Fitting a helical minibinder to a greasy strand face with acidic edges

The target is an Imm33 domain-containing immunity protein from Micrococcales, and the site poses a mixed chemical problem. Its middle is a strand surface offering Trp32, Leu34, Leu49 and Met64, which calls for nonpolar side chains. Around it lie acidic residues, among them Glu36, Glu37, Asp53, Asp54, Asp55, Asp60 and Asp90, interspersed with the basic Arg21, Arg47 and Arg59. A binder has to cover the greasy center while meeting charges of both signs at the edges.

The structures discussed here are computed, and every verdict on binding is likewise a prediction, resting on a score for the modelled interface, with nothing measured.

Target sequence: MTDHLSAPTFVAHAGGAVVSRRILDGTGSIKWLLREEPAHPADSGWRFLSAIDDDEYARDPANMVALDFATVAAIEPAVFSIYHLPVGSDLQLVVENGGRHFLDNITGVELLHPAQGDDQPS

The starting binder has 92 residues and meets the target mainly through helix 1 and helix 3. Phe5 and Phe9 on helix 1 cover the strand surface, while Phe65 on helix 3 sits over the target's Pro61, Met64, Val65 and Ala66.

Starting binder sequence: NRRRFRRAFRDFRKPIALIIGVFAYIREKKERGEEVTRDEIKSFISEQIEKEGLDEEDLDWMLRFVKNYDGSEFSELLAEILEELREALRRQ

The two are predicted to dock like this:
Amino acid sequence: MTDHLSAPTFVAHAGGAVVSRRILDGTGSIKWLLREEPAHPADSGWRFLSAIDDDEYARDPANMVALDFATVAAIEPAVFSIYHLPVGSDLQLVVENGGRHFLDNITGVELLHPAQGDDQPS
Amino acid sequence: NRRRFRRAFRDFRKPIALIIGVFAYIREKKERGEEVTRDEIKSFISEQIEKEGLDEEDLDWMLRFVKNYDGSEFSELLAEILEELREALRRQ
Repeated sequence: MTDHLSAPTFVAHAGGAVVSRRILDGTGSIKWLLREEPAHPADSGWRFLSAIDDDEYARDPANMVALDFATVAAIEPAVFSIYHLPVGSDLQLVVENGGRHFLDNITGVELLHPAQGDDQPS
Repeated sequence: NRRRFRRAFRDFRKPIALIIGVFAYIREKKERGEEVTRDEIKSFISEQIEKEGLDEEDLDWMLRFVKNYDGSEFSELLAEILEELREALRRQ
């Protein structure tokens, strides 16, 4: 028996996410955010990629880590404001003039206050 | 407004979900103060492979993910289990 198995710690309330290793090691900033259909109750569906990741990088499972959504939020707290957005959401984080905001990649509309956001078409 | 990365995550939705499910399964057992054995982990994964219809390509993806994850004893255990199950799948 080993109590020290180092399986990722999932906070049951927030659910799991898949995250680019570059975000975790600090070599790439969070940029691309997608919510895919969860296949398990513990899967939030959220997928996070860095600004320097491309499609080839994202297709290689060696470049990805599965961990709690809350761990991503510890790196970039702004993501708490978009956690609730529905499956199919496709966003980018934009950092301008010292501020952070999200752009919906499907509609092209900026999300002013995702936690206060109305039901904009996606 | 490009839909970047959709195919990367859509094509491997099942193995991603299974990996997250395994982590959740182990965490839940530990939260209840329960021991989790290698055989229990293997049985859980085997059931999910059958239930979700994962094929050899899905298992190859999972193996690559797990083998490169963090080098821990847990990652090595998962890789060993997945190798055994991949071999069993090939014999079917």

The first variant carries F23L, on helix 1. Phe23 of the binder packs against the target's Ala7, Pro8, Phe10 and Ala66. The short version for F23L: likely no change in predicted binding, so the working design stays as it is. Leu23 shifts its contacts to the target's Thr9, Phe10 and Val11. One nonpolar side chain replaces another, which probably explains the tolerance.

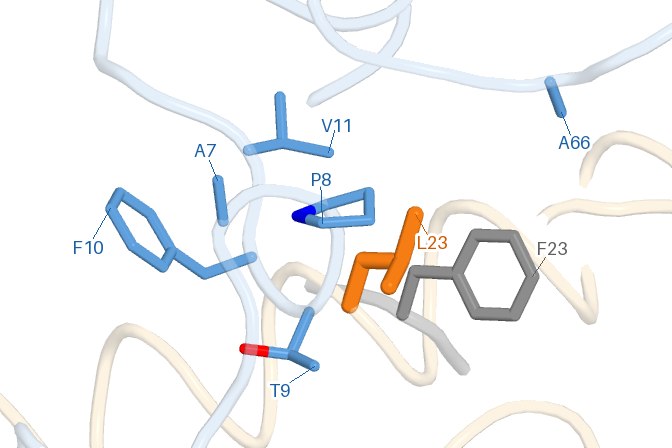
Close-up of F23L, with the old side chain in gray, the new one in orange and the target's Ala7, Pro8, Thr9, Phe10, Val11 and Ala66 in blue. These views use one predicted model apiece and draw its polar contacts as dashes; the description keeps to bonds found in a majority of the models.

The next variant carries F9W. Phe9, on helix 1, rests on the target's Leu34, Glu36, Arg47, Leu49 and Met64. Given F9W, the variant is expected to fall short of the working design in binding the target, and the mutation is dropped. Trp9 reaches the target's Val18 but loses Leu34, and the binder's Phe5 loses Leu34 too. The larger ring is probably a poor fit here.

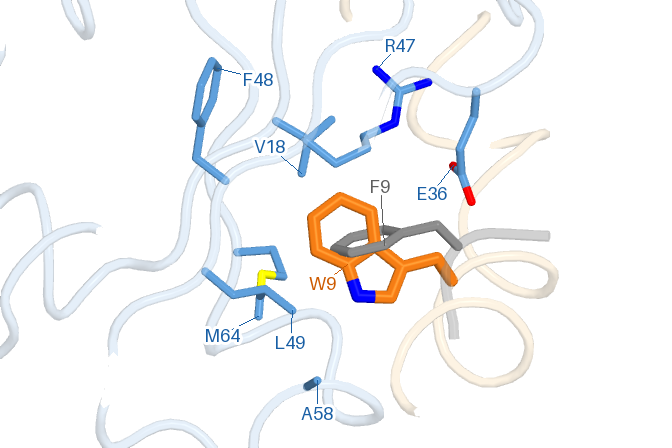
Close-up of F9W, with the target's Val18, Glu36, Arg47, Phe48, Leu49, Ala58 and Met64.

Two mutations on helix 1 come together in this variant, R3S and F5N. Arg3 of the binder sits loosely near the target's Gly88 and Asp90. Phe5 is buried against the target's Trp32, Leu34, Leu49, Asp53, Asp54, Asp55 and Ala58. Computed for R3S with F5N: weaker binding to the target, so neither is kept. Ser3 makes no lasting contact and Asn5 holds only the target's Leu49. A small polar side chain covers a nonpolar surface poorly, which likely contributes, though the pair cannot be separated.

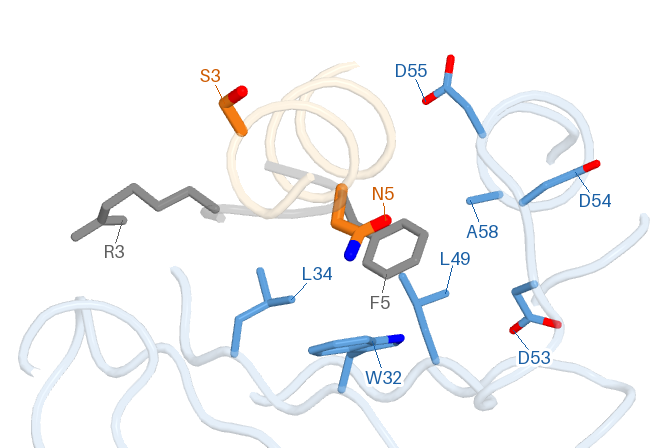
Close-up of F5N and R3S, with the target's Trp32, Leu34, Leu49, Asp53, Asp54, Asp55 and Ala58.

F9Y returns to the binder's Phe9, still set against the target's Leu34, Glu36, Arg47, Leu49 and Met64. The change adds a single hydroxyl to the ring. A quick pass on F9Y: it seems to hurt predicted binding badly, and Phe9 remains. The model does not settle on a placement for Tyr9, so no new contacts can be described. A plausible reading is that the added polar group is unwelcome beside so many nonpolar neighbors.

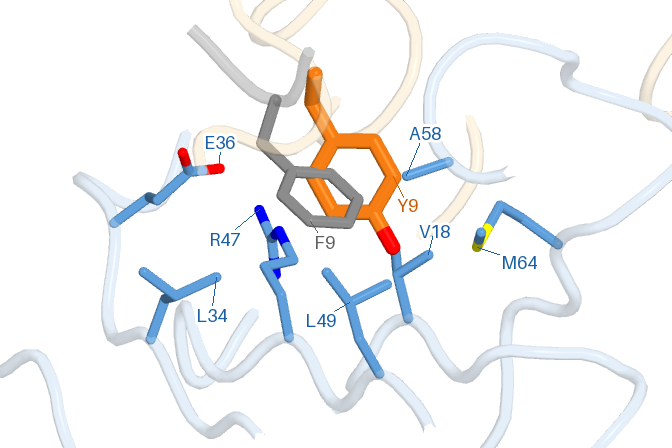
Close-up of F9Y, with the target's Val18, Leu34, Glu36, Arg47, Leu49, Ala58 and Met64.

F9E is paired with Y69L here. Phe9 has the contacts just described. Tyr69, in a loop after helix 3, packs on the target's Pro8 and Val65, hydrogen-bonds through its side chain to the backbone of the target's Ala66, and through its own backbone to the target's Arg21. It seems that this variant binds the target far less strongly than the working design, as modelled, and both mutations are discarded. Neither new residue has a dependable position. A negative charge placed near the target's Glu36 and nonpolar residues is a likely liability, but the share owed to Y69L is unknown.

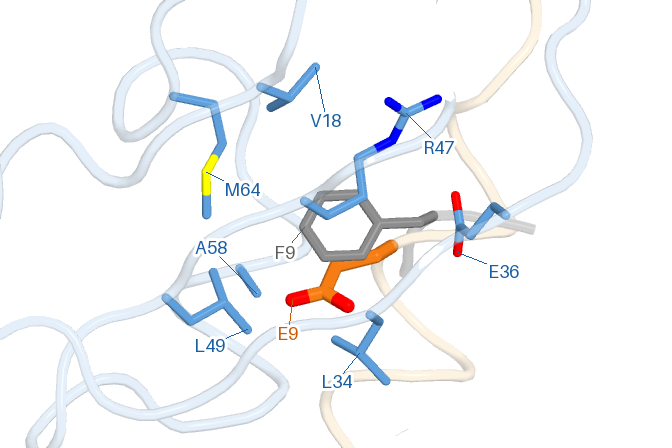
Close-up of F9E, with the target's Val18, Leu34, Glu36, Arg47, Leu49, Ala58 and Met64.

F5E acts on the binder's Phe5, whose ring covers the target's Trp32, Leu34 and Leu49 and lies against Asp53, Asp54, Asp55 and Ala58. The short version for F5E: likely worse binding, by prediction, and Phe5 stays. Glu5 touches only the target's Asp55, an acid facing an acid, and the binder shifts in its modelled position. Charge repulsion together with the lost nonpolar cover is the probable cause.

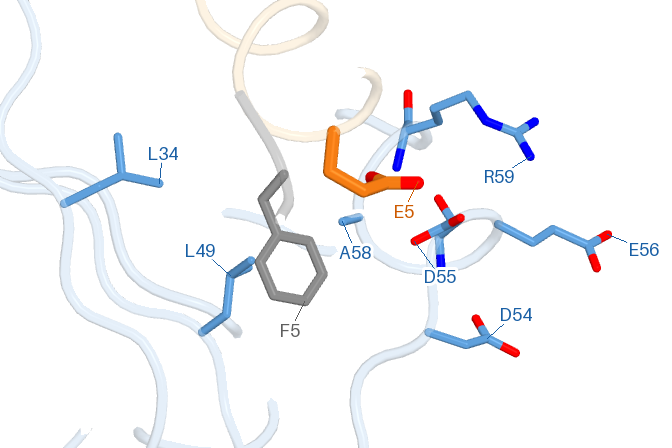
Close-up of F5E, with the target's Leu34, Leu49, Asp54, Asp55, Glu56, Ala58 and Arg59.

R2K is a mutation near the start of the binder chain, where Arg2 makes only slight contact with the target's Asp90. Given R2K, the variant is expected to equal the working design in binding the target, and Arg2 is retained. Lys2 makes no lasting contact. Little was held here to begin with, and the positive charge is preserved, which fits the flat result.

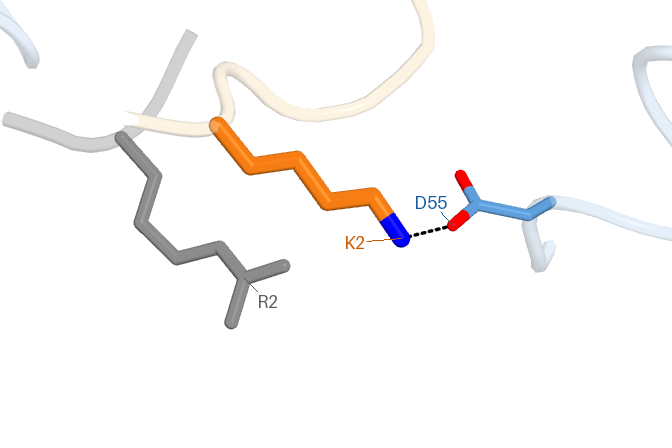
Close-up of R2K, with the old binder laid onto the new pose and the target's Asp55.

F5W puts a larger aromatic in place of the binder's Phe5, at the same spot over the target's Trp32, Leu34, Leu49, Ala58 and the acidic run from Asp53 to Asp55. Computed for F5W: tighter binding to the target, and Trp5 enters the working design. It keeps the target's Trp32, Leu34, Leu49 and Ala58 and adds a hydrogen bond to Asp55. The binder's Arg2 and Arg4 also form salt bridges, with the target's Asp90 and Asp55 respectively. Trp pairs a broad nonpolar surface with a polar NH, a combination that plausibly suits this border between grease and acid.

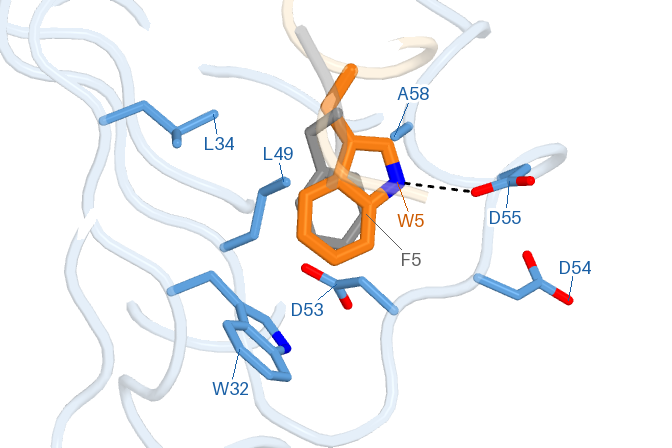
Close-up of F5W, with the target's Trp32, Leu34, Leu49, Asp53, Asp54, Asp55 and Ala58.

F65R moves to helix 3, where the binder's Phe65 packs against the target's Pro61, Met64 and Ala66. A quick pass on F65R: it seems to hurt predicted binding, and Phe65 is kept. Arg65 retains only the target's Pro61. A charged side chain is probably a poor partner for this nonpolar patch.

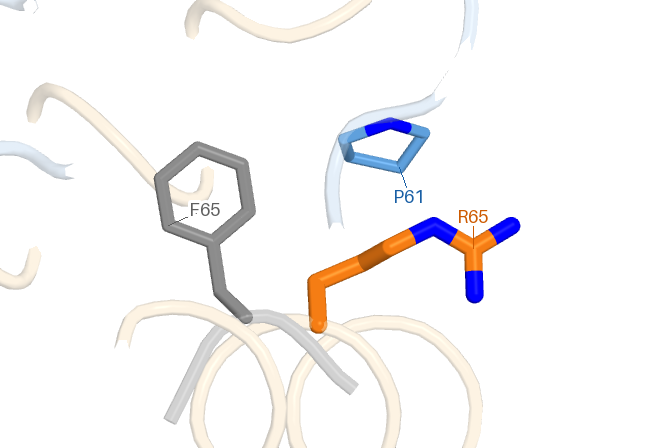
Close-up of F65R, with the old binder laid onto the new pose and the target's Pro61.

F65M tries a different side chain for the same Phe65, over the target's Pro61, Met64 and Ala66. It seems that the F65M variant binds the target more strongly than the working design, again as a prediction, and Met65 is carried forward. It touches the target's Pro61 and Met64 but not Ala66, so the contacts alone do not explain the gain. A flexible nonpolar chain may simply settle better here.

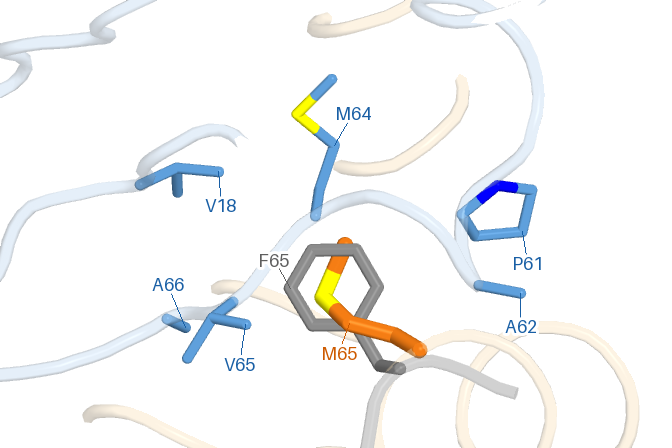
Close-up of F65M, with the target's Val18, Pro61, Ala62, Met64, Val65 and Ala66.

R13F changes a helix 1 arginine. Arg13 of the binder packs on the target's Ala39, and its side chain hydrogen-bonds to the backbone of the target's Pro38. The short version for R13F: likely much worse binding, as predicted, and Arg13 stays. Phe13 still packs on the target's Ala39 but cannot make the hydrogen bond, and elsewhere the salt bridge from the binder's Arg2 to the target's Asp90 disappears. Loss of a polar, positively charged group probably matters at this acidic edge.

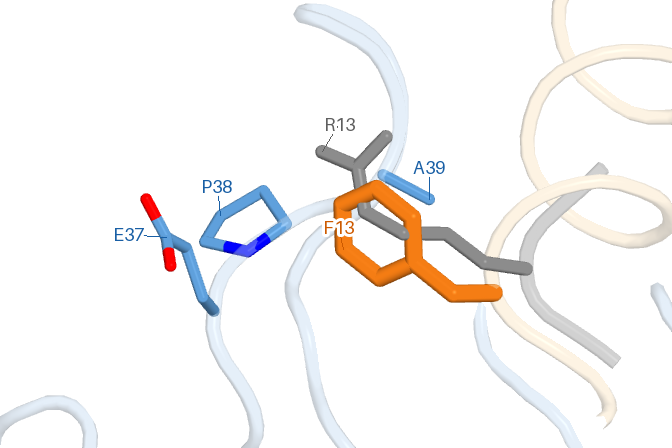
Close-up of R13F, with the target's Glu37, Pro38 and Ala39.

A17F enlarges a small helix 1 residue. Ala17 of the binder packs on the target's Ala39. Given A17F, the variant is expected to fall far short of the working design in binding the target, and Ala17 remains. The model gives Phe17 no reliable position. The likeliest trouble is bulk, with a large ring forced in where a methyl group had been.

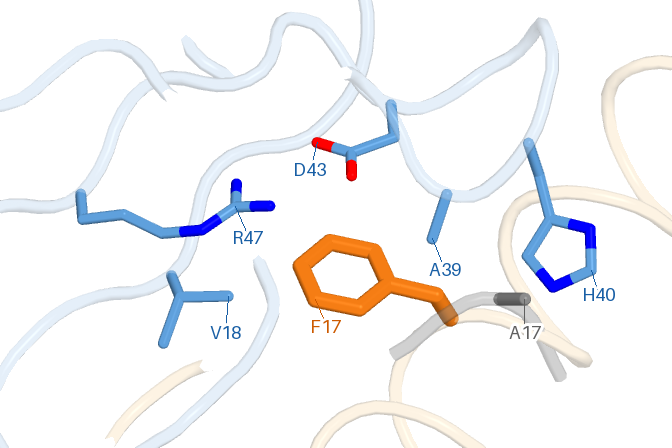
Close-up of A17F, with the target's Val18, Ala39, His40, Asp43 and Arg47.

F12Y and E31Q, both on helix 1, are made together. Phe12 of the binder packs on the target's Arg59, Asp60 and Pro61, while Glu31 lies loosely near the target's His13. Computed for F12Y with E31Q: unaltered binding to the target, and neither is adopted. Tyr12 gains a side-chain hydrogen bond to the backbone of the target's Ala58 and packs on Pro61 and Met64, while Gln31 makes no lasting contact. The new hydrogen bond may be offset by losses elsewhere, including a salt bridge between the binder's Arg27 and the target's Asp68.

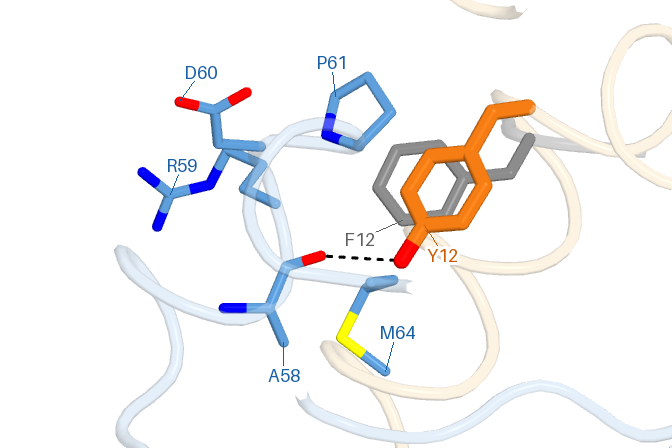
Close-up of F12Y, with the target's Ala58, Arg59, Asp60, Pro61 and Met64.

R13L tests an aliphatic side chain in place of Arg13, which still packs on the target's Ala39 and hydrogen-bonds to the backbone of Pro38. A quick pass on R13L: it seems to hurt predicted binding severely, so Arg13 is kept. Leu13 holds on to the target's Ala39 alone. Like Phe at this position, it lacks the charge and the hydrogen bond, which is the probable common fault.

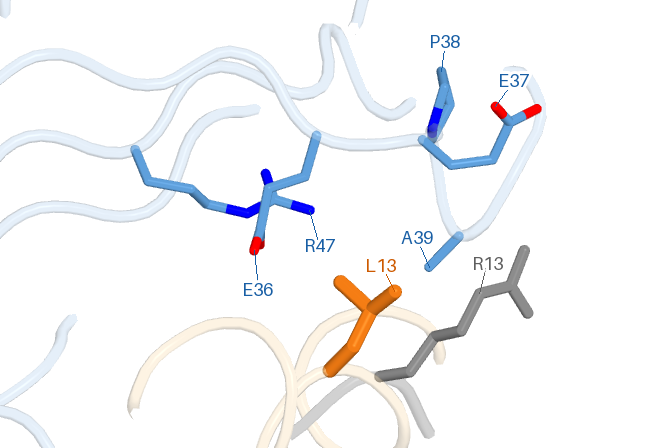
Close-up of R13L, with the target's Glu36, Glu37, Pro38, Ala39 and Arg47.

F9D arrives with I16V. In the working design the binder's Phe9 now packs on the target's Val18, Leu34, Arg47, Leu49 and Met64, and Ile16 packs on Val18 and Ala39. It seems that this variant binds the target far less strongly than the working design, by prediction, and both mutations are dropped. Asp9 forms a salt bridge with the target's Arg47 but sits near the like-charged Glu36 and gives up the nonpolar contacts. Val16 keeps both of its partners. The lost nonpolar cover probably outweighs the salt bridge, though the paired changes are not isolated.

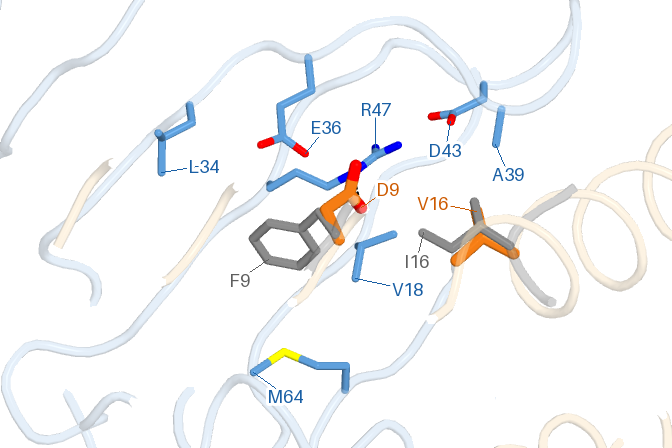
Close-up of F9D and I16V, with the target's Val18, Leu34, Glu36, Ala39, Asp43, Arg47 and Met64.

A17G trims the binder's Ala17, which packs on the target's Ala39, down to no side chain at all. The short version for A17G: likely better binding, as modelled, and Gly17 joins the working design. It comes only loosely near the target's His40 and Asp43. Elsewhere, the binder's Arg13 gains packing on the target's Glu37, and the side chain of Arg6 hydrogen-bonds to the backbone of the target's Arg35. Less bulk at a tight point is a reasonable inference.

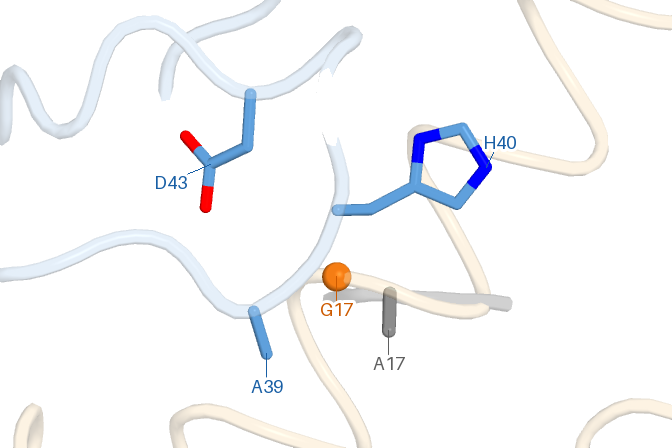
Close-up of A17G, with the target's Ala39, His40 and Asp43.

R10I swaps a helix 1 arginine that lies close to the target's Glu36 without much contact. Given R10I, the variant is expected to fall short of the working design in binding the target, and Arg10 stays. Ile10 makes no lasting contact, and the binder's Arg6 loses its hydrogen bond to the backbone of the target's Arg35. Removing a positive charge near an acid is the likely drawback.

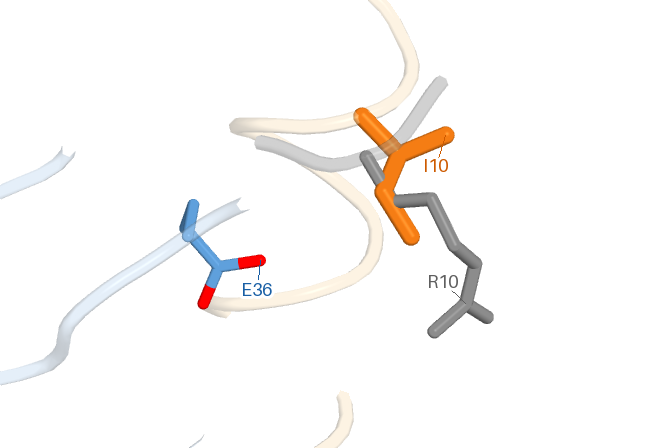
Close-up of R10I, with the target's Glu36.

F9M is combined with S72E. The binder's Phe9 now packs on the target's Leu34, Glu36, Arg47 and Leu49; Ser72, in a loop, has no lasting contact with the target. Computed for F9M with S72E: tighter binding to the target, and both mutations are carried forward. Met9 packs on just the target's Leu34 and Arg47, and Glu72 still touches nothing. Nearby, the binder's Arg2 trades its salt bridge with the target's Asp90 for a side-chain hydrogen bond to the backbone of Asp53. A flexible nonpolar chain may fit this spot well, but the pair leaves the credit unassigned.

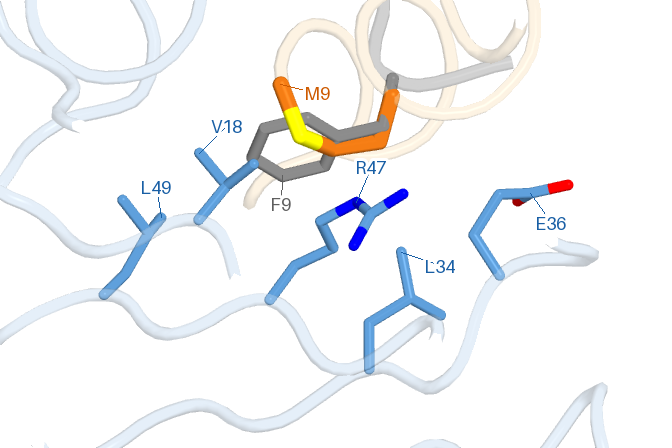
Close-up of F9M, with the target's Val18, Leu34, Glu36, Arg47 and Leu49.

R4T concerns a binder residue with several roles. Arg4 packs on the target's Asp55 and Arg59, forms a salt bridge with Glu56, makes a backbone hydrogen bond to Asp55, and lies near the like charge of Arg59. A quick pass on R4T: it seems binding-neutral in the prediction, and Arg4 is retained. Thr4 keeps a hydrogen bond to the target's Asp55 and its packing on Asp55 and Arg59. Losing the salt bridge may be balanced by removing the repulsion.

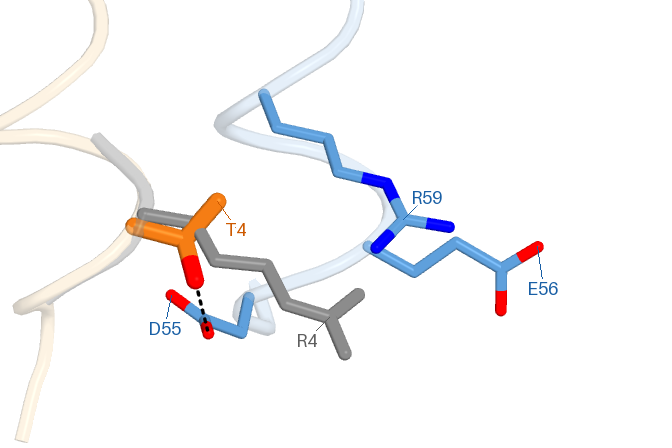
Close-up of R4T, with the target's Asp55, Glu56 and Arg59.

The best design overall is therefore the starting binder with F5W, F65M, A17G, F9M and S72E, and it is predicted to bind far better than the start.

Final binder sequence: NRRRWRRAMRDFRKPIGLIIGVFAYIREKKERGEEVTRDEIKSFISEQIEKEGLDEEDLDWMLRMVKNYDGEEFSELLAEILEELREALRRQ

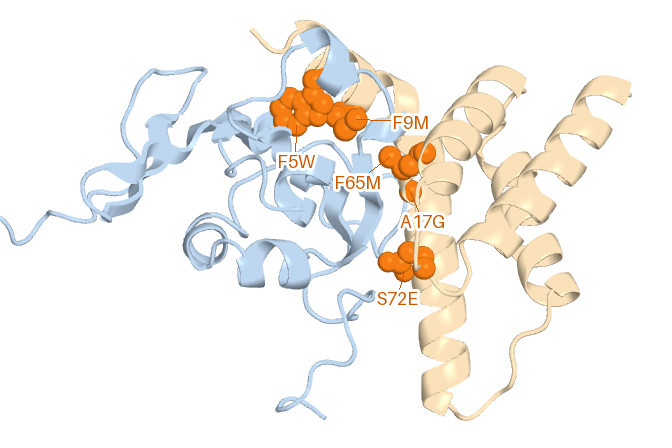
The whole final complex, with the target in pale blue, the binder in pale orange and the side chains that differ from the start as orange spheres.

Taken together, the predictions favor a binder that keeps its center nonpolar and its edges positive. Position 5 carries the most contacts and favors a large aromatic: Trp is preferred to Phe, Glu is worse, and Asn is worse in company with R3S. Position 9 wants a nonpolar side chain without extra bulk or polarity. Trp and Tyr both lose there, the acids lose in paired variants, and Met appears in a winning pair whose credit is shared with S72E. Position 65, facing the target's Pro61 and Met64, favors Met over Phe and does poorly with Arg.

At the edges, Arg13 looks hard to replace, since Phe and Leu both cost a great deal, and Arg10 is better kept than exchanged for Ile. Position 17 wants as little side chain as possible, with Gly favored over Ala and Phe strongly disfavored. Positions 2, 4 and 23 tolerate the one substitution tried at each, so they offer room for other needs. What to avoid, on this evidence, is acid or added polarity against the greasy strands, bulk where helix 1 passes close to the target's Ala39, and the loss of positive charge beside the target's Glu36 and Glu37. Whether any of these designs binds in reality remains unknown.